User: The target is a HAD hydrolase (family IA, variant 3) from Streptomycetaceae, possibly just one domain of it: MTSSQPTTPSGAGLEAVILDYNGVIGRQPGPPQWARLAELAGWHPQETHAFQQSFWQRREPYDQGTATTHTFWSGLLRNGCTAPAGSTLLAALASADLGMWTATDPAVLDLLHTAHATGLRLVLLSNAPKPLANALDDAEWCATLFSRTVYSARIGVNKPHKRAYEAALEAAGRPHPAKTLFVDDRLDNVEAAEQLGLQGLHYTGDPAALARRLPRPPAVTRPGVLATSA
The starting binder is a nanobody, numbered sequentially along its chain: QVQLVESGGGLVQPGGSLRLSCVASGFTGDFSAANWFRQAPGKEREFVAGVSYITGNLYYADSVKGRFTVSRDDAKNTVYLQMNSLKPEDTGVYYCKRVDRMRARELWGQGTQVTVSS

Predicted complex (target, then binder):
């Protein structure tokens, strides 16, 4: 009923950070990538907006692991377009999808490497289908930065379901929720984490906003002769 | 060895007409679409017009609607772009693009020059 104290904006005292992949570490695909994916699925590139609507309308079961690669891509084919199971088309669509979603933001990765070097525990919590989950686990940056990764398709639930955050907290070694930062580009996911007592950051593409929430490395400075010029 | 070859470009006065052709040779599968793009010097390649082989729908950039018409002759594996009421801003290299459904890849021609000089 009564609201809790505002969360601290600095990273002092954090025990763990739980991060989303898509839209935080992973770069969002641009219009040309969406158009190419739509075209592979039999949609004209000028229909890309309608394809994206259908893509997101159907994505949740695929992310959750209840729809197969075949079921997801078959459902997205343009009316009049079919692809049998095991065809080259469905494999090419799955491969193009991975290529769209596995590109990372170097500025975000640099921040996470710095935070990791301070000893901070990082956990990945992503709504991701099994092929993407496998590709992320195989990525060197992921293995380096994250002690544990949690993917919706492997646990059978998507954010913002409570069980997704519970799995991530367990993976983080059961830190105090109030000392755990959750970072996601979707406001509903952040709000659900905050309802469970986590600190939230709604990431909107500004790495400086993320940097302000992470612990700073110990200062190694010596006042210089010119320190007063700035 | 699938090749797309554009032809029919040239020099034309404003208000004139040209008909471009894009012939596909060496192809043994189905295309899902055939599209025309153009590139003016110093500018990015832009969509002009196209057809979906899946739906039969035609698509046109706003800048060419009412002036350009896409058509096709499937027996000759050819797509056409009829360009009427040409303007100097239509000047550029026109490229044909197709998508190979069976191999899920895009194919581009080498282009044909269209110059509309006032």
């Amino acid at each position: 009923m009564t609201s809790s104290q505002p969360t601290t904006p600095s990273g002092a005292g954090l025990e763990a950070v739980i991060l989303d992949y898509n839209g935080v570490i992973g770069r969002q695909p641009g219009p040309p990538q969406w158009a190419r994916l739509a075209e592979l699925a039999g949609w004209h590139p000028q229909e890309t907006h309608a394809f994206q609507q259908s893509f997101w309308q159907r994505r949740e079961p695929y992310d959750q692991g209840t729809a197969t690669t075949h079921t997801f891509w078959s459902g997205l084919l343009r009316n009049g377009c079919t692809a049998p199971a095991g065809s080259t088309l469905l494999a090419a669509l799955a491969s193009a999808d991975l290529g769209m979603w596995t590109a990372t933001d170097p500025a975000v990765l640099d921040l996470l490497h710095t935070a990791h070097a301070t000893g901070l525990r990082l956990v990945l919590l992503s709504n991701a289908p099994k092929p993407l989950a496998n590709a992320l686990d195989d990525a060197e940056w992921c293995a380096t930065l994250f002690s544990r990764t949690v993917y919706s398709a492997r646990i059978g639930v998507n954010k913002p379901h409570k069980r997704a955050y519970e799995a991530a907290l367990e993976a983080a070694g059961r830190p105090h929720p109030a000392k755990t930062l959750f970072v996601d580009d979707r406001l509903d996911n952040v709000e659900a984490a905050e309802q469970l007592g986590l600190q939230g950051l709604h990431y909107t593409g500004d790495p400086a906003a993320l940097a302000r929430r992470l612990p700073r490395p110990p200062a190694v400075t010596r006042p210089g002769v010119l320190a007063t010029s700035a | 060895q699938v090749q797309l070859v554009e032809s029919g470009g040239g020099l034309v006065q404003p208000g004139g007409s040209l008909r471009l052709s894009c012939v596909a040779s060496g192809f043994t599968g189905d295309f899902s679409a055939a599209n025309w793009f153009r590139q003016a010097p110093g500018k990015e390649r832009e969509f002009v017009a196209g057809v979906s082989y899946i739906t039969g729908n035609l698509y046109y950039a706003d800048s060419v609607k009412g002036r350009f018409t896409v058509s096709r002759d499937d027996a000759k594996n050819t797509v056409y772009l009829q360009m009427n009421s040409l303007k100097p801003e239509d000047t550029g290299v026109y490229y044909c693009k197709r998508v190979d459904r069976m191999r899920a890849r895009e194919l581009w021609g080498q282009g044909t020059q269209v110059t509309v000089s006032s």
What is the site like?

Expert: It combines the target's loop residues G42, H44 to E47 and R78 to C81 with helical residues R36, E39, L40, T88, L89, A92 and A96. Every structure and binding change here is a computed prediction, not a measurement. Each step is compared with the best design so far.

User: The first step is S52→G in CDR2, where the serine just grazes target H44. What happens?

Expert: Predicted binding is much weaker, with no reliable pose. So faint a contact hardly explains that, but glycine may make the loop too flexible.

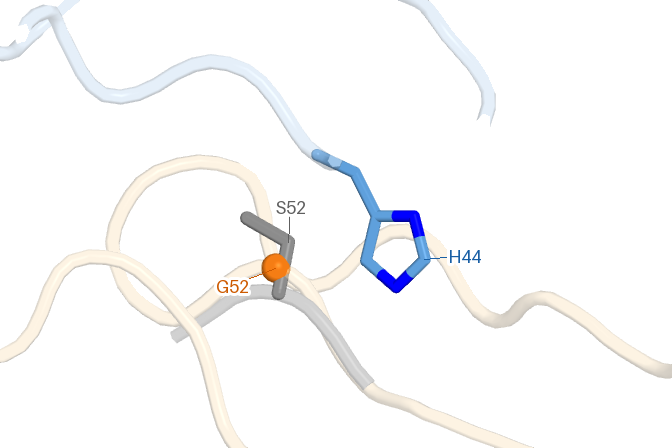
S52→G beside target H44, with the old side chain gray, the new one orange and the target's residues blue. Only one of the repeated predictions is pictured each time, with dashes for its possible hydrogen bonds; the description keeps to bonds found in a majority of the models.

User: What about its neighbor, V51→S? That valine also only brushes target H44.

Expert: The mutation is predicted to be harmful. Serine still brushes H44, but binder I54 loses its contact with target G42. The valine probably supports the shape of CDR2 in a way a small polar residue cannot.

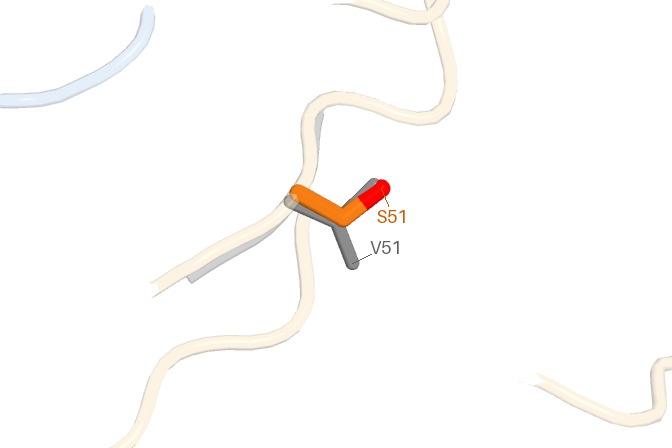
V51→S, with no target residue near enough to be drawn.

User: G50→A adds a methyl group to CDR2, where the glycine lies at the edge of contact with target H44. How does it fare?

Expert: Predicted binding falls sharply, and the binder has no dependable placement. There may be no room for a side chain here.

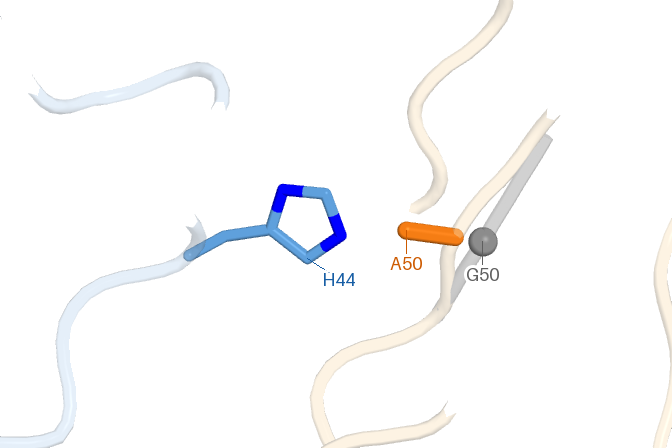
G50→A laid onto the earlier pose, with target H44.

User: Binder Y59, in CDR2, rests against target H44, Q46 and E47 and hydrogen bonds to E47. What does Y59→R do?

Expert: It is predicted to be very harmful, leaving the pose uncertain. Arginine could in principle pair with E47, but it probably cannot replace a flat ring lying against three residues.

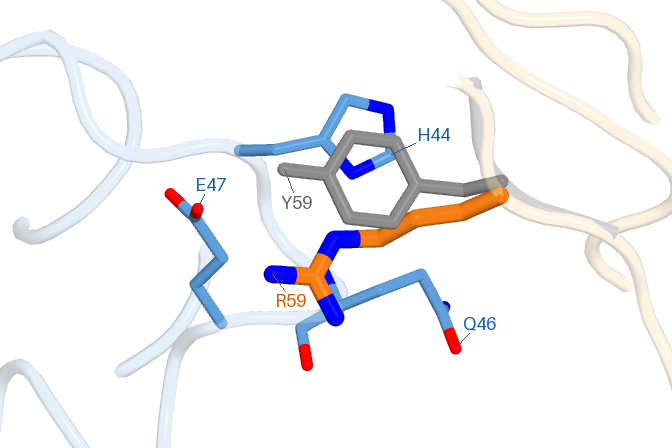
Y59→R laid onto the earlier pose, with target H44, Q46 and E47.

User: Next is I54→K in CDR2. The isoleucine nestles against target G42, R78, G80 and C81.

Expert: Predicted binding is far weaker, and no convincing complex forms. Target glycines expose backbone that a compact hydrophobic side chain can cover. Lysine likely fits it poorly and brings a positive charge near R78.

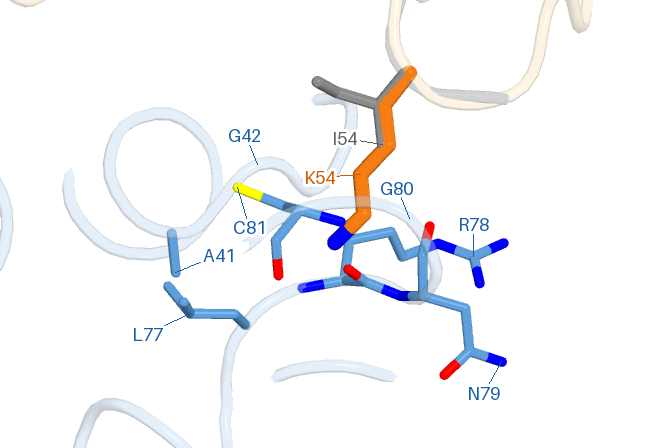
I54→K laid onto the earlier pose, with target A41, G42 and L77 through C81.

User: And Y59→N, replacing the tyrosine that contacts target H44, Q46 and E47?

Expert: This is predicted to be very harmful, with no trustworthy pose. Asparagine can form hydrogen bonds, but it probably lacks the tyrosine's reach and broad surface.

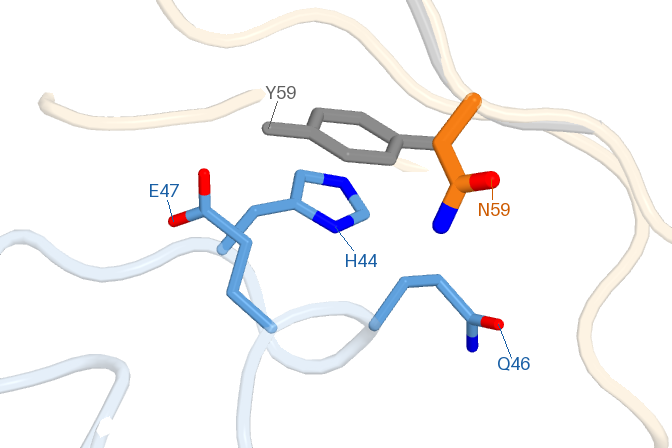
Y59→N laid onto the earlier pose, with target H44, Q46 and E47.

User: In CDR3, binder V99 leans on target E39. What comes of V99→Q?

Expert: Predicted binding drops steeply, and the model cannot settle on a pose. Even beside a glutamate, a longer polar side chain seems unsuitable, perhaps because the space is tight.

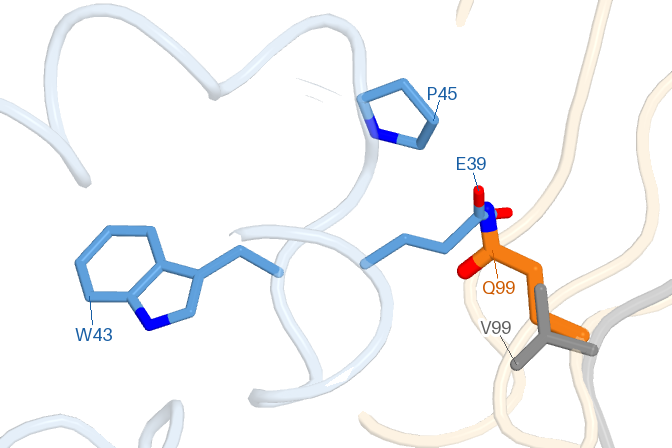
V99→Q laid onto the earlier pose, with target E39, W43 and P45.

User: Binder T55, in CDR2, sits against target R78. How does T55→I compare?

Expert: Predicted binding is weaker. Isoleucine keeps the R78 contact, but binder I54 comes away from target G42. The larger side chain, or the missing hydroxyl, may shift the loop.

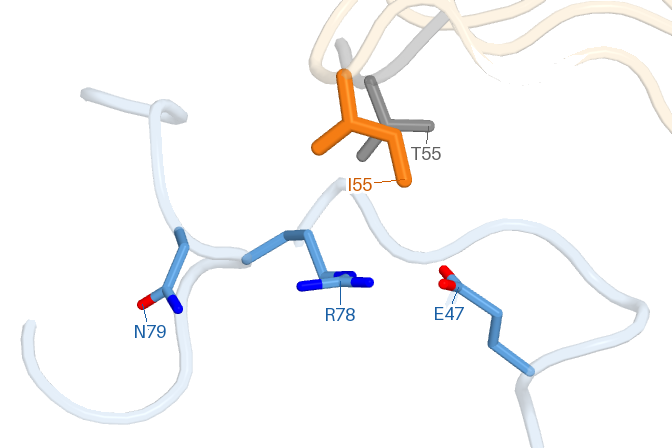
T55→I with target E47, R78 and N79.

User: T55→D puts an acid in place of that same threonine against target R78. What is the result?

Expert: It is predicted to be very harmful, and the placement becomes unreliable. A salt bridge looks plausible, but target E47 is also nearby and could repel aspartate. With both replacements losing, threonine's particular shape and neutral hydroxyl probably matter.

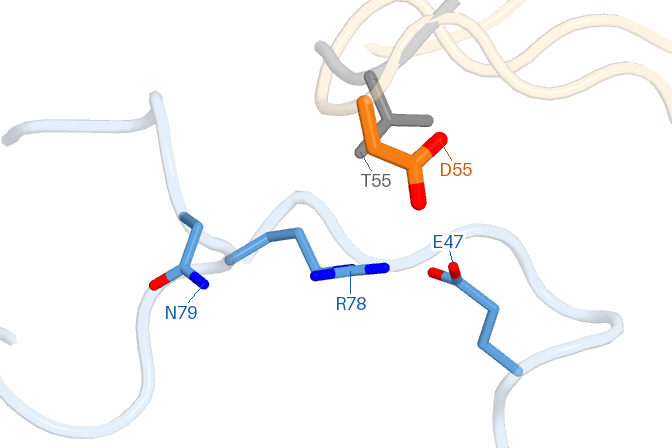
T55→D laid onto the earlier pose, with target E47, R78 and N79.

User: What about N57→R in CDR2? The asparagine only skims target E47 and R78.

Expert: It is predicted to be harmless, with binding about the same, and it is not carried forward. The arginine sits near the like charge of target R78. Elsewhere, binder R101 gains contact with target C81 while binder I54 loses target G42, so gains and losses may cancel.

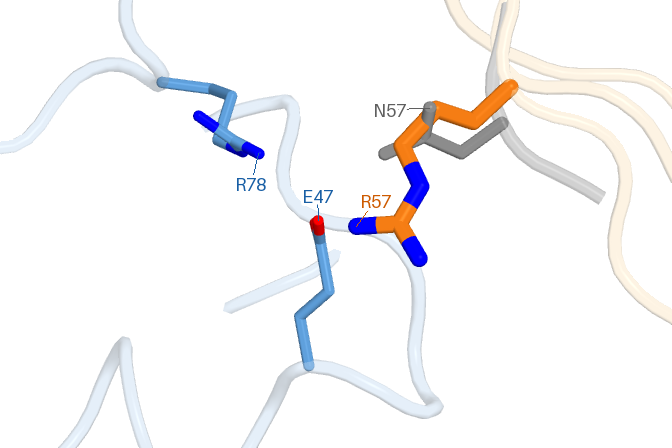
N57→R with target E47 and R78.

User: In CDR1, binder A33 lightly touches target E39 and H44. What does A33→V do?

Expert: Predicted binding is much weaker, with no credible pose. Two extra methyl groups may crowd the target or the binder's own neighboring loops.

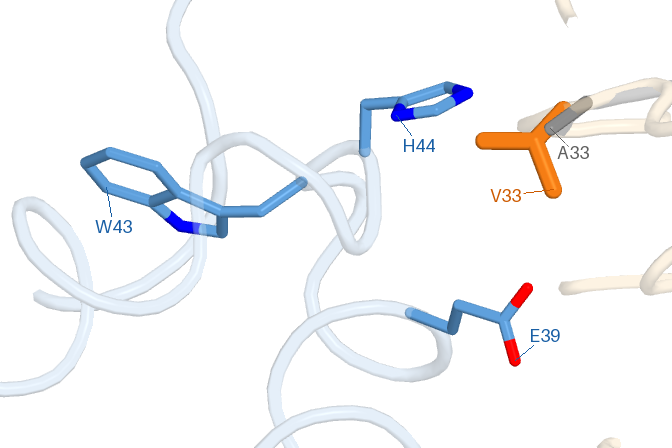
A33→V with target E39, W43 and H44.

User: Y59→L puts a hydrophobic residue where the tyrosine meets target H44, Q46 and E47. How does that go?

Expert: The mutation is predicted to be very harmful, and the pose is again uncertain. Charged, polar and aliphatic replacements all lose, which suggests a need for the aromatic ring, its hydroxyl or both.

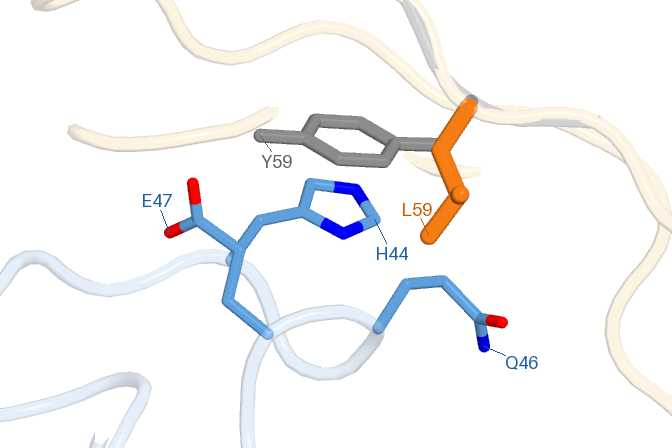
Y59→L laid onto the earlier pose, with target H44, Q46 and E47.

User: Next is A104→N in CDR3, where the alanine makes only glancing contact with target L40, L89 and A92.

Expert: Predicted binding is stronger, and this becomes the best design so far. N104 hydrogen bonds to target R36 through both backbone and side chain, and lies against target L40. Binder S32 and R101 gain hydrogen bonds to the backbones of target E39 and L40 respectively, and binder M102 reaches target T88.

Binder K97 loses its salt bridge to target E39, but binder E106 also escapes that glutamate's like charge. The amide probably anchors CDR3 on this helix, though the gain cannot be assigned to any single contact.

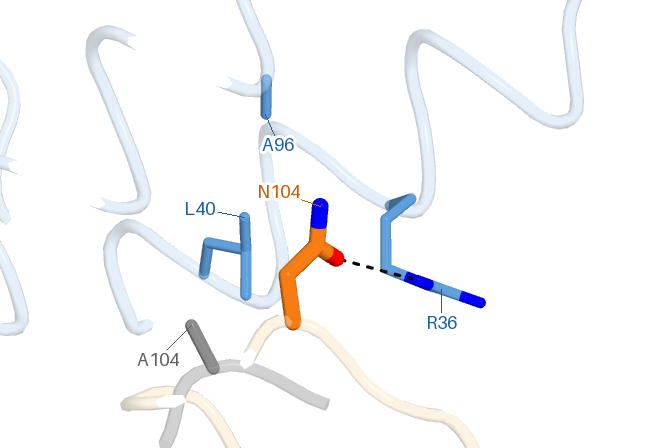
A104→N with target R36, L40 and A96, the old binder laid onto the new pose.

User: With N104 in place, what about M102→I? This CDR3 methionine lies on target T88 and L89.

Expert: It is predicted to be helpful and joins N104 in the best design so far. Isoleucine touches the same two residues, while binder K97 now sits near the like charge of target R36. The contacts do not explain the gain, although a stiffer, branched side chain may fit this patch at less cost in flexibility.

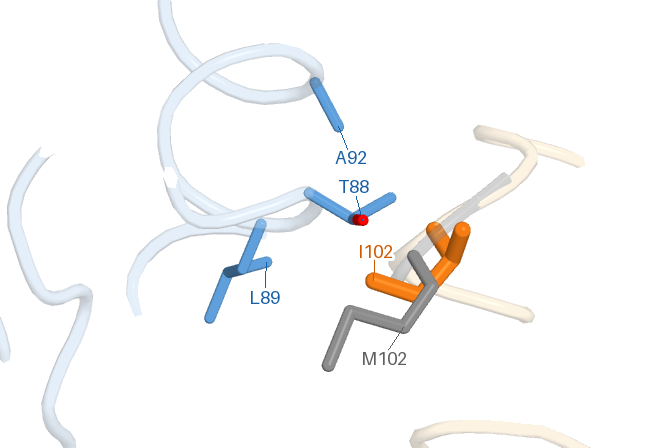
M102→I with target T88, L89 and A92.

User: On that background, what does G50→S do? The glycine still scarcely touches target H44.

Expert: Predicted binding is far weaker, with no reliable pose, so the glycine stays. Serine loses as alanine does, suggesting that even a small side chain crowds this spot or disturbs the backbone.

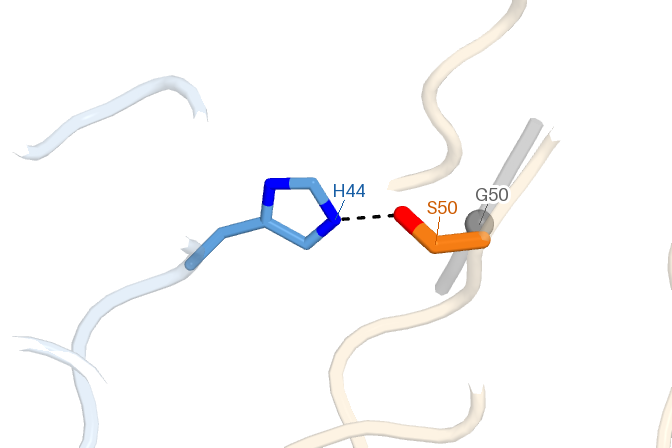
G50→S with target H44.

User: Which design is best overall?

Expert: It is the one carrying A104→N + M102→I, with a confidently modelled interface and much stronger predicted binding than the start: QVQLVESGGGLVQPGGSLRLSCVASGFTGDFSAANWFRQAPGKEREFVAGVSYITGNLYYADSVKGRFTVSRDDAKNTVYLQMNSLKPEDTGVYYCKRVDRIRNRELWGQGTQVTVSS

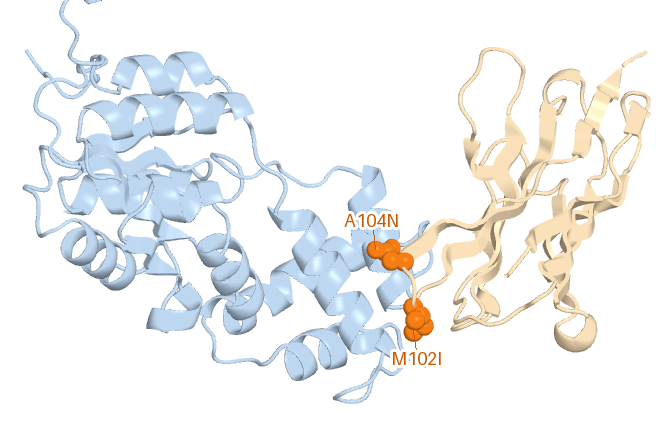
The whole final complex, target pale blue and binder pale orange, with side chains that differ from the start as orange spheres.

User: So what does this target want from a binder?

Expert: On the target's loops, the predictions favor keeping the starting contacts. Binder N35, F47, S52 and Y59 surround target H44, with N35 hydrogen bonding to it and Y59 to target E47. Position 59 favors tyrosine, 54 a branched hydrophobic residue against target G42, R78 and G80, and 55 a threonine against target R78. Small residues are favored at binder positions 33 and 50, alanine and glycine respectively, with valine at 51 and serine at 52 probably supporting CDR2.

On the helices, they favor a compact valine at binder position 99 against target R36 and E39, isoleucine at 102 on target T88 and L89, and asparagine at 104 to hydrogen bond with R36. Binder S32 and R101 bond to the target's backbone, and binder E106 forms a salt bridge with R36, though none of these three is tested by mutation.

The predictions argue against adding bulk at binder positions 33, 50 or 99, giving up the tyrosine at 59, or placing lysine at 54 or aspartate at 55. A nearby opposite charge does not by itself justify a mutation, and a residue that hardly touches the target can still be difficult to replace.